Mutating a nanobody against holo-[acyl-carrier-protein] synthase

The target was holo-[acyl-carrier-protein] synthase from the Terrabacteria group: MQQVGIDIEEISRFENKTIENDSHFLNKIYTENELDYCFSNAQPARHLAARFCAKEAVVKALSNILNKNLSYSQIEILRRENGSPYVNLIGCEENIAIALSLSHDKDKAIAFVIANKL

The starting nanobody, numbered sequentially rather than by an antibody scheme, was: QVQLQESGGGLVQAGGSLRLSCAASGRTDDILAMGWFRQAPGKEREFVTAILWEIGRTNYADSVKGRFTISRDNAKNTAYLQMNSLKPEDTAVYYCAGYEGILSEDEEEYDYWGQGTQVTVSS

Predicted starting complex, target first:
Amino acid sequence: MQQVGIDIEEISRFENKTIENDSHFLNKIYTENELDYCFSNAQPARHLAARFCAKEAVVKALSNILNKNLSYSQIEILRRENGSPYVNLIGCEENIAIALSLSHDKDKAIAFVIANKL
Amino acid sequence: QVQLQESGGGLVQAGGSLRLSCAASGRTDDILAMGWFRQAPGKEREFVTAILWEIGRTNYADSVKGRFTISRDNAKNTAYLQMNSLKPEDTAVYYCAGYEGILSEDEEEYDYWGQGTQVTVSS
Repeated sequence: MQQVGIDIEEISRFENKTIENDSHFLNKIYTENELDYCFSNAQPARHLAARFCAKEAVVKALSNILNKNLSYSQIEILRRENGSPYVNLIGCEENIAIALSLSHDKDKAIAFVIANKL
Repeated sequence: QVQLQESGGGLVQAGGSLRLSCAASGRTDDILAMGWFRQAPGKEREFVTAILWEIGRTNYADSVKGRFTISRDNAKNTAYLQMNSLKPEDTAVYYCAGYEGILSEDEEEYDYWGQGTQVTVSS
């Protein structure tokens, strides 16, 4: 049975975050791969917010599949070669197929997830 | 190890206001989310509100939306619960809770708990 998750997030909550000053917080939420990508951009806040939004959408979609929620850093948001986003679940023994779509405007990010236990 | 200490409880008349504080000490950088739960006499403990510490993302129980506000002071490692327009139904022991993981309304997710502070709203 397909499970769905959606989340919306204010980009401004992520403004002014830096690796130097916020590494403890950022490392609780994001993987090293995610941080490398986000901070390679001139304005990291949009990318941080989108990935957080995606992680929240995944948590909601998995809430009826898993007995205990994964941590944010176990839900890794990566990009395919064509730029489309996908989800890598770290340390999860369940075999789960996840589809992810992201969108944003100037001040908000939105994420939609469909998950299936295989 | 994290220790949480609530304060600010007391007796207040219906329609009044009260502000609870939750001071965190110890390894406070282990906390990602902080929340408030309450337990009325003869009832199960229920979610009130929570905040994701570093970015300010909040959730509220429907019964308190518009009346209660959670906030935090990072410099003091303290979360606050501002309670306005109090009703006799808000009478409960209020517990502060901390969690290293995601923002959650589920009390089973929270690792650290204070001892509680009594709030009594008289009619």

All structures and changes in binding were computed, not measured.

The first candidate was I55→M + R57→Y + I102→L. In the binder's CDR2, I55 lay against target F14, F25 and F52, and R57 formed salt bridges with target D7 and E9. In CDR3, I102 touched target V59, N69 and Y72. The predicted effect on binding was unfavorable, so the starting design remained the parent. No reliable pose emerged. Tyrosine cannot form salt bridges, but any of the mutations could have contributed.

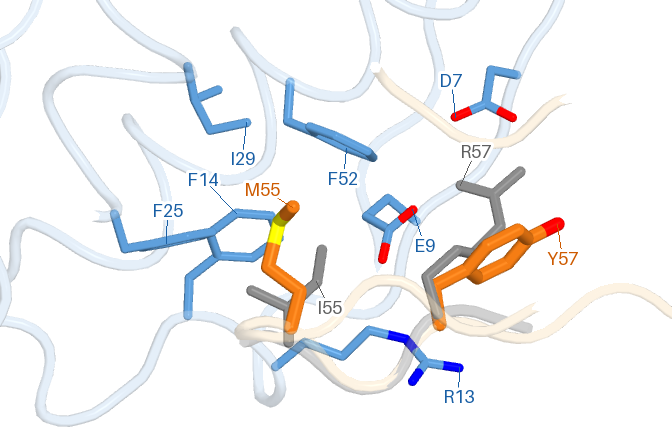
R57→Y and I55→M overlaid on the parent's pose near target D7, E9, F14, F25 and F52, with old side chains gray, new ones orange and target residues blue. The close-ups each come from a single predicted structure, whose polar contacts are dashed; the discussion ignores those that don't recur across predictions.

Next came L52→I + R57→K. Binder L52, in CDR2, rested on target F52 and Y72, while R57 lay near the target's like-charged K60. In the model, this pair improved binding, and the candidate became the parent. I52 kept the aromatic contacts, and K57 kept the salt bridges without crowding K60. Less repulsion may have helped, though the isoleucine could also have been responsible.

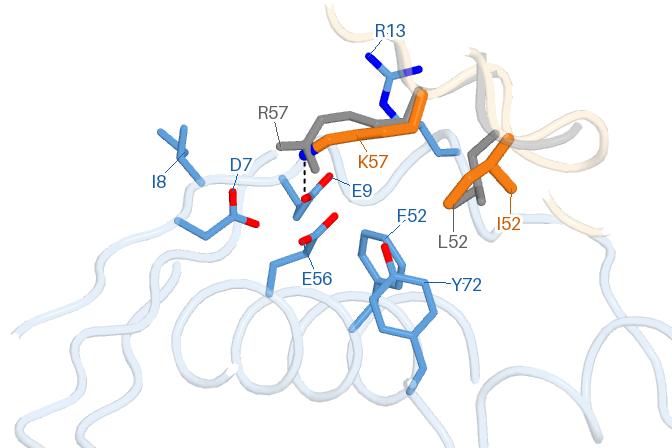
R57→K and L52→I with target D7, E9, F52 and Y72.

I102→L altered a residue that now touched target N69, S71 and Y72. The binder was predicted to hold on more loosely than the parent. Leucine shifted toward target I29 and F52, while binder L32 and I52 lost contact with Y72. Its different branching probably disturbed the shared packing.

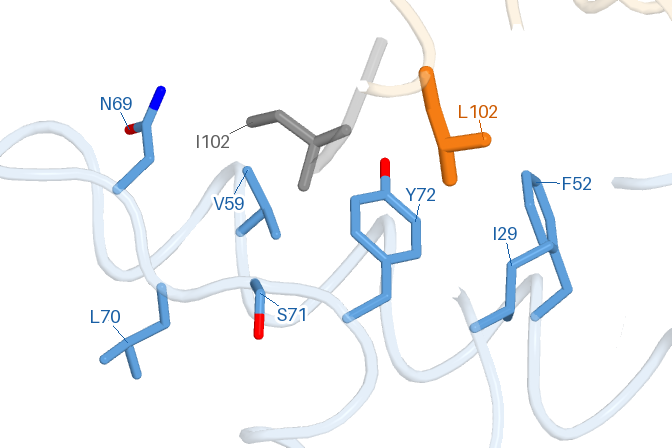
I102→L among target I29, F52, N69, S71 and Y72.

K57→R restored arginine where lysine paired with target D7 and E9. The result was a worse binder by prediction. Arginine kept those bridges but again approached target K60, and binder L32 and I52 came away from Y72. In this setting, the larger cation seemed to fit less well.

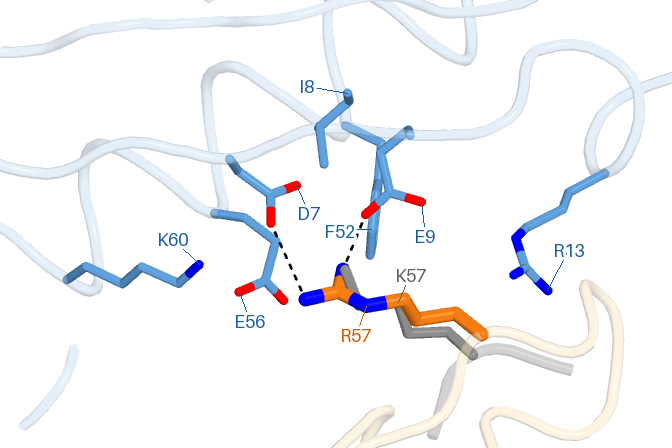
K57→R near target D7, E9, E56 and K60.

I55→M changed the residue nestled among target R13, F14, F25 and F52. The computed call was a loss of binding. Methionine still reached the phenylalanines and kept the backbone hydrogen bond to R13, but stopped packing against it. The stiffer, branched isoleucine probably suited this hollow better.

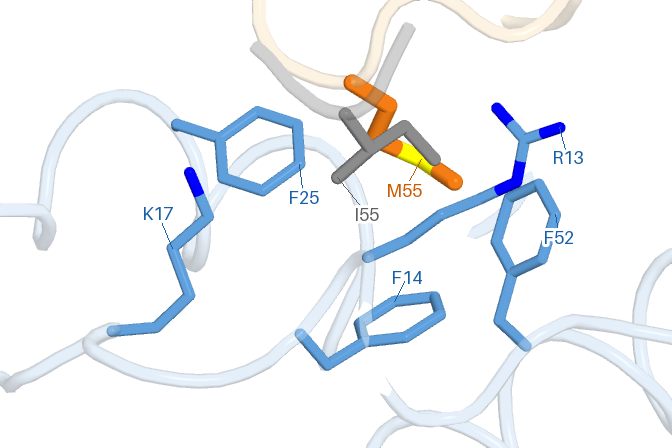
I55→M with target R13, F14, F25 and F52.

In I55→N + G56→D + E109→L, binder I55 and G56 had both made backbone hydrogen bonds to target R13, and E109 in CDR3 had touched target K68 and N69. The predicted effect was strongly unfavorable, with no dependable pose. Putting polar asparagine among phenylalanines was one plausible cause.

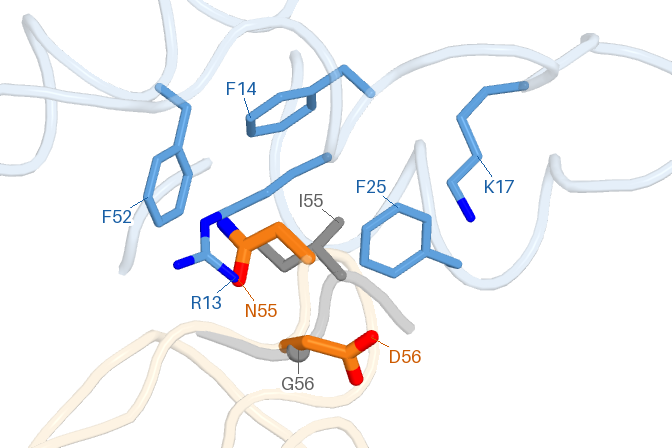
I55→N and G56→D overlaid on the parent's pose near target R13, F14, F25 and F52.

D29→S + E109→D shortened two acidic residues. D29, in CDR1, made backbone hydrogen bonds to target H24 and K28, and E109 bonded to the backbone of target N69. The model suggested poorer binding. S29 kept only the H24 bond, D109 found no lasting partner, and binder L32 and I52 left target Y72. Weaker anchoring may have loosened the central packing.

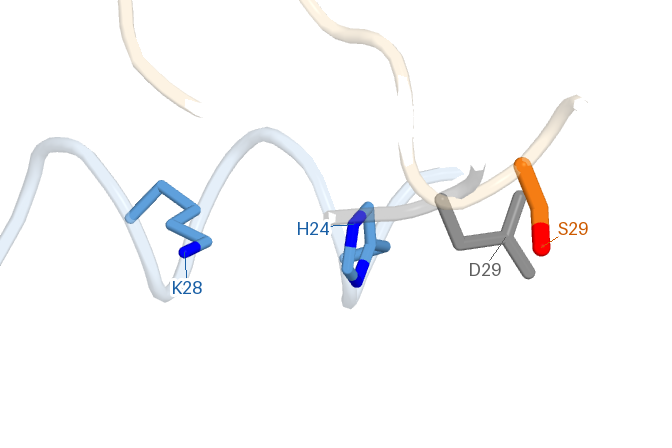
D29→S beside target H24 and K28.

D29→S + K57→R combined changes at the contact with target H24 and K28 and at the bridges to target D7 and E9. The predicted grip was weaker than the parent's. R57 added a salt bridge to target E56 but neared K60, and S29 again lost the K28 bond. The extra bridge apparently did not compensate.

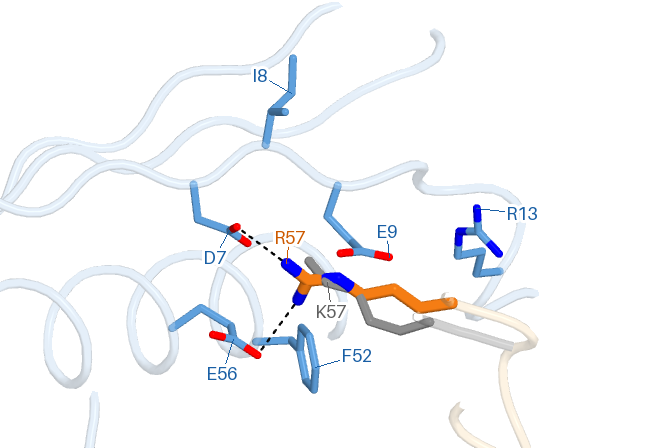
K57→R with target D7, E9 and E56.

D29→S + I31→L replaced CDR1 residues that each made a backbone hydrogen bond to target K28. This gave a poorer modelled binder. Both bonds disappeared, as did binder L32's contact with K28, suggesting that the loop had shifted. Every candidate carrying S29 fared worse, although it was never tested alone.

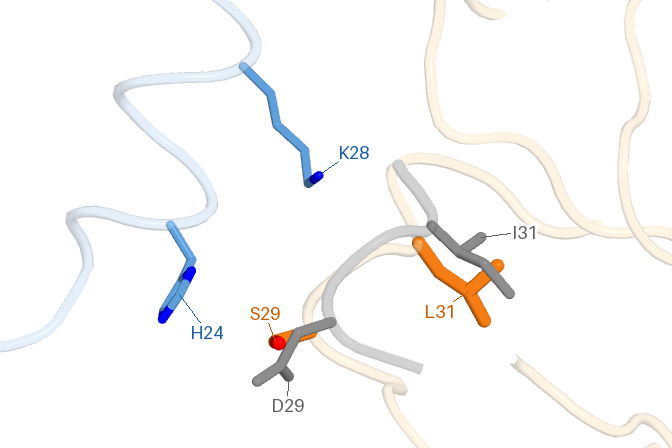
D29→S and I31→L beside target H24 and K28.

I31→L + L32→G + I102→T involved binder I31, bonded to target K28, L32, lying against target F25, K28, I29 and Y72, and I102, also on Y72. The prediction was a large loss, and the pose was uncertain. Removing so much hydrophobic surface around Y72 probably cost the interface its core.

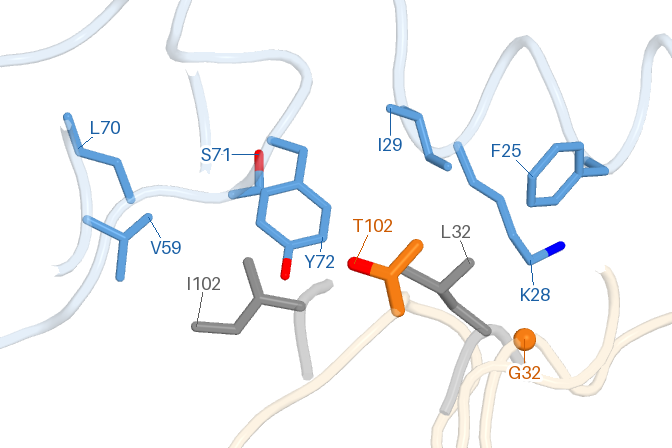
I102→T and L32→G with target F25, K28, I29 and Y72.

In D30→G + G101→P + S104→A, binder D30 had only grazed target H24 and K28, and S104 target N69, whereas G101 shared a backbone hydrogen bond with target Y72. The computed effect was highly unfavorable, and no pose could be trusted. Proline lacks an amide hydrogen and restricts the backbone, so it may have distorted CDR3, though it was not isolated.

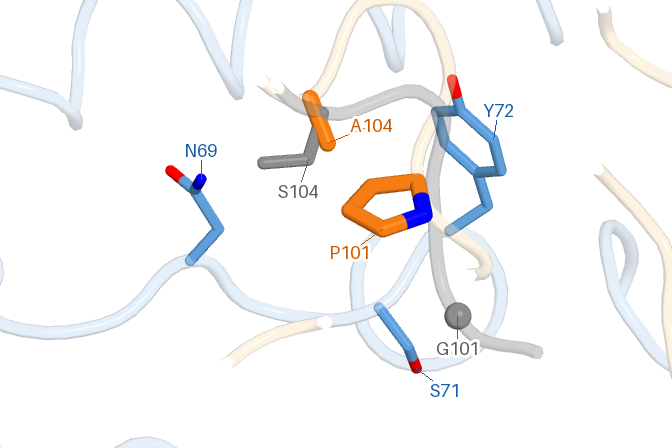
G101→P and S104→A overlaid on the parent's pose near target N69, S71 and Y72.

K57→R + G101→K + I102→M changed the partner of target D7 and E9 along with two CDR3 residues on target Y72. In the model, binding improved, making this the new parent. K101 lost the backbone bond but lay against target S71, M102 reached target V59 while keeping N69 and Y72, and R57 touched target F52 and E56. Since arginine alone had been unfavorable, the gain probably depended on the CDR3 mutations, singly or together.

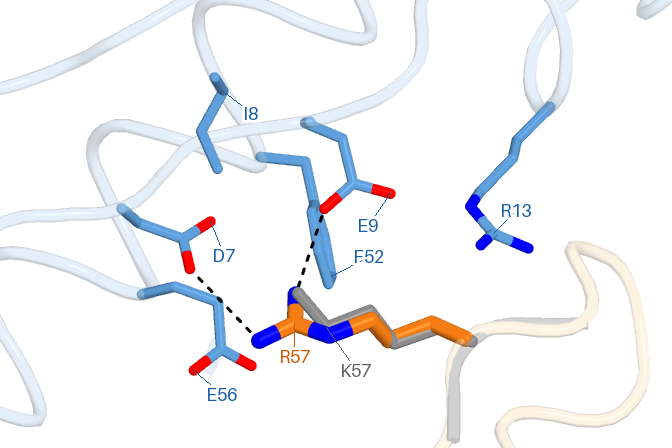
K57→R with target D7, E9, F52 and E56.

D29→E + E54→W + E109→R came next. Binder D29 contacted target H24 and K28, E109 brushed target N69, and E54 in CDR2 touched target K17 and F25 near the like-charged D22. The predicted hold was far looser than the parent's. Tryptophan spread across target F14, F25, L26, I29 and Y30, and R109 bonded to N69. However, binder I55 lost R13 and F25, and I52 lost Y72. The bulky ring may have displaced its neighbors.

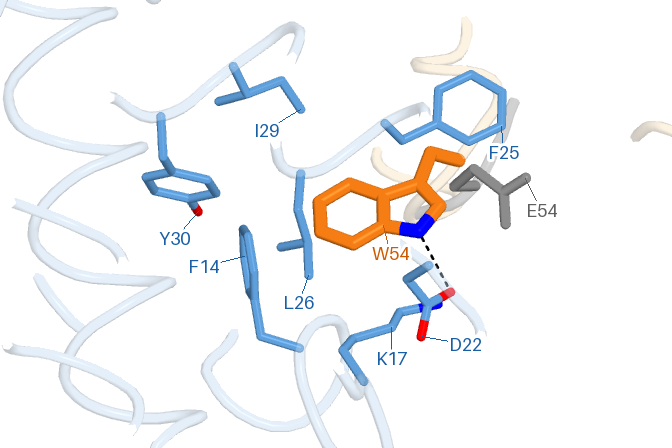
E54→W among target F14, K17, D22, F25, L26, I29 and Y30.

E109→D alone shortened the residue that only skimmed target N69. It gave a better predicted binder and was carried forward as the parent. D109 hydrogen-bonded to N69, and binder K101 regained the backbone bond with target Y72. The shorter acid seemed to suit this remodelled CDR3, whereas alongside S29 in the earlier parent it had found no steady contact.

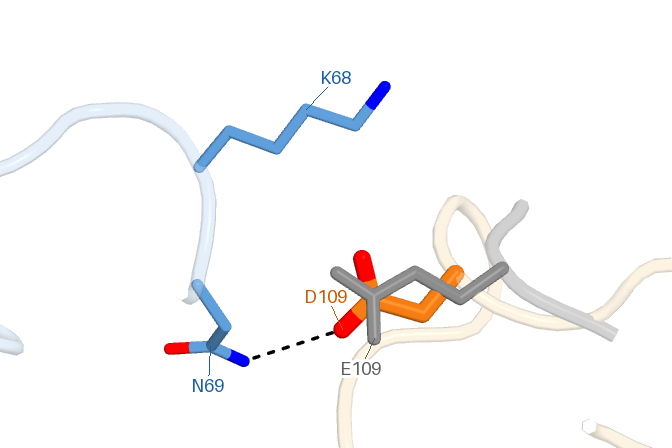
E109→D beside target K68 and N69.

E100→D + K101→D altered CDR3, where E100 lightly touched target K28, and K101 contacted target S71 and Y72. The computed call was a large loss. D100 stayed marginal, and D101 kept S71 but lost the backbone bond to Y72. Adding negative charge to an already acidic loop may have changed its shape.

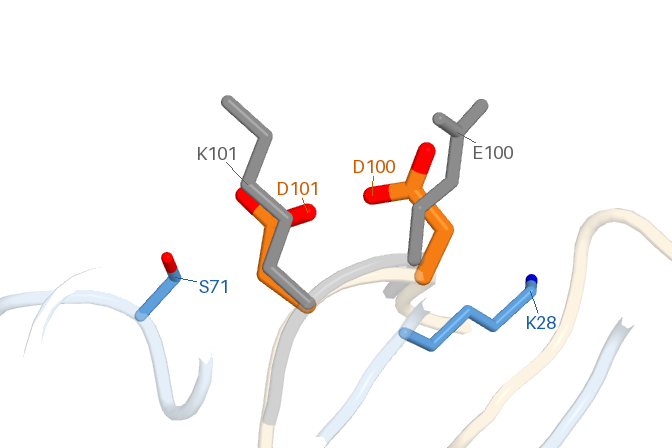
K101→D and E100→D with target K28 and S71.

I31→W enlarged a CDR1 residue that scarcely met target K28. The predicted effect was severely unfavorable. Tryptophan gained no contact, while binder R57 stopped packing against target E56 and K101 lost its bond to target Y72. The harm looked indirect, and the contacts did not explain its size.

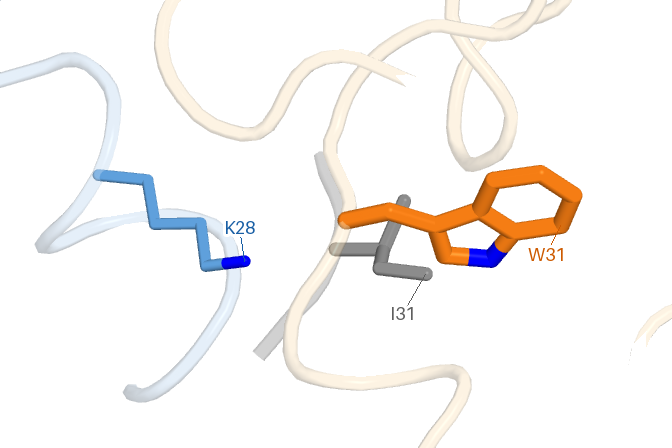
I31→W beside target K28.

M102→Y put a ring where methionine touched target V59, N69 and Y72. The model made this a much poorer binder. Tyrosine kept N69 and Y72 but traded V59 for L70, probably because the rigid ring could not follow methionine's path.

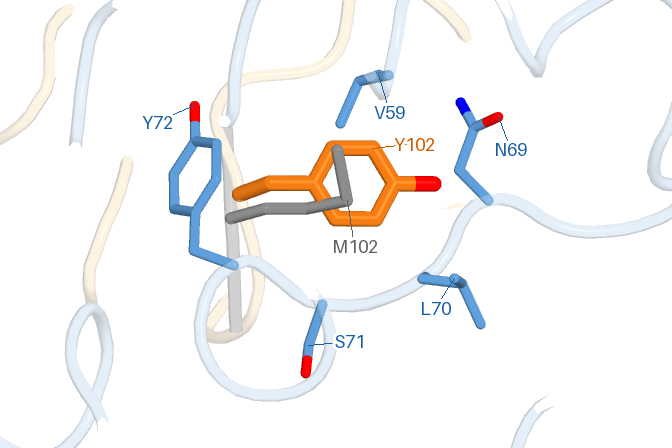
M102→Y among target V59, N69, L70 and Y72.

The best design, predicted to bind far better than the start and with a confidently modelled interface, carried L52→I + G101→K + I102→M + E109→D, with position 57 back at arginine: QVQLQESGGGLVQAGGSLRLSCAASGRTDDILAMGWFRQAPGKEREFVTAIIWEIGRTNYADSVKGRFTISRDNAKNTAYLQMNSLKPEDTAVYYCAGYEKMLSEDEEDYDYWGQGTQVTVSS

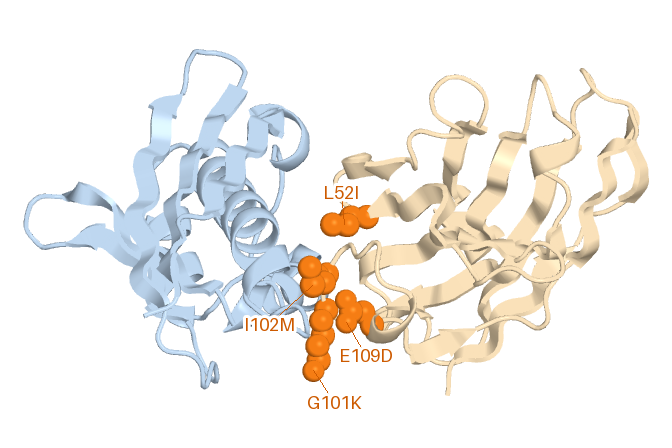
The final complex, with the target pale blue, the binder pale orange and side chains that differ from the start as orange spheres.

The predictions favored a well-fitted hydrophobic core, with binder L32, I52 and M102 around target Y72, and binder I55 among target F14, F25 and F52. They also favored a cation at binder position 57 facing target D7 and E9, with the choice of lysine or arginine apparently depending on CDR3. Backbone hydrogen bonds framed this core, from binder D29 to target H24 and K28, E54 to K17, I55 and G56 to R13, and K101 and L103 to Y72. In the final loop, a short acid at binder position 109 suited target N69.

The predictions argued against methionine at binder position 55, leucine or tyrosine at 102, and tryptophan at 31. Candidates that shrank core residues, replaced D29, or put tryptophan at 54 or proline or aspartate at 101 also fared poorly, although those mutations came only in combinations. New contacts generally did not pay when existing packing was lost.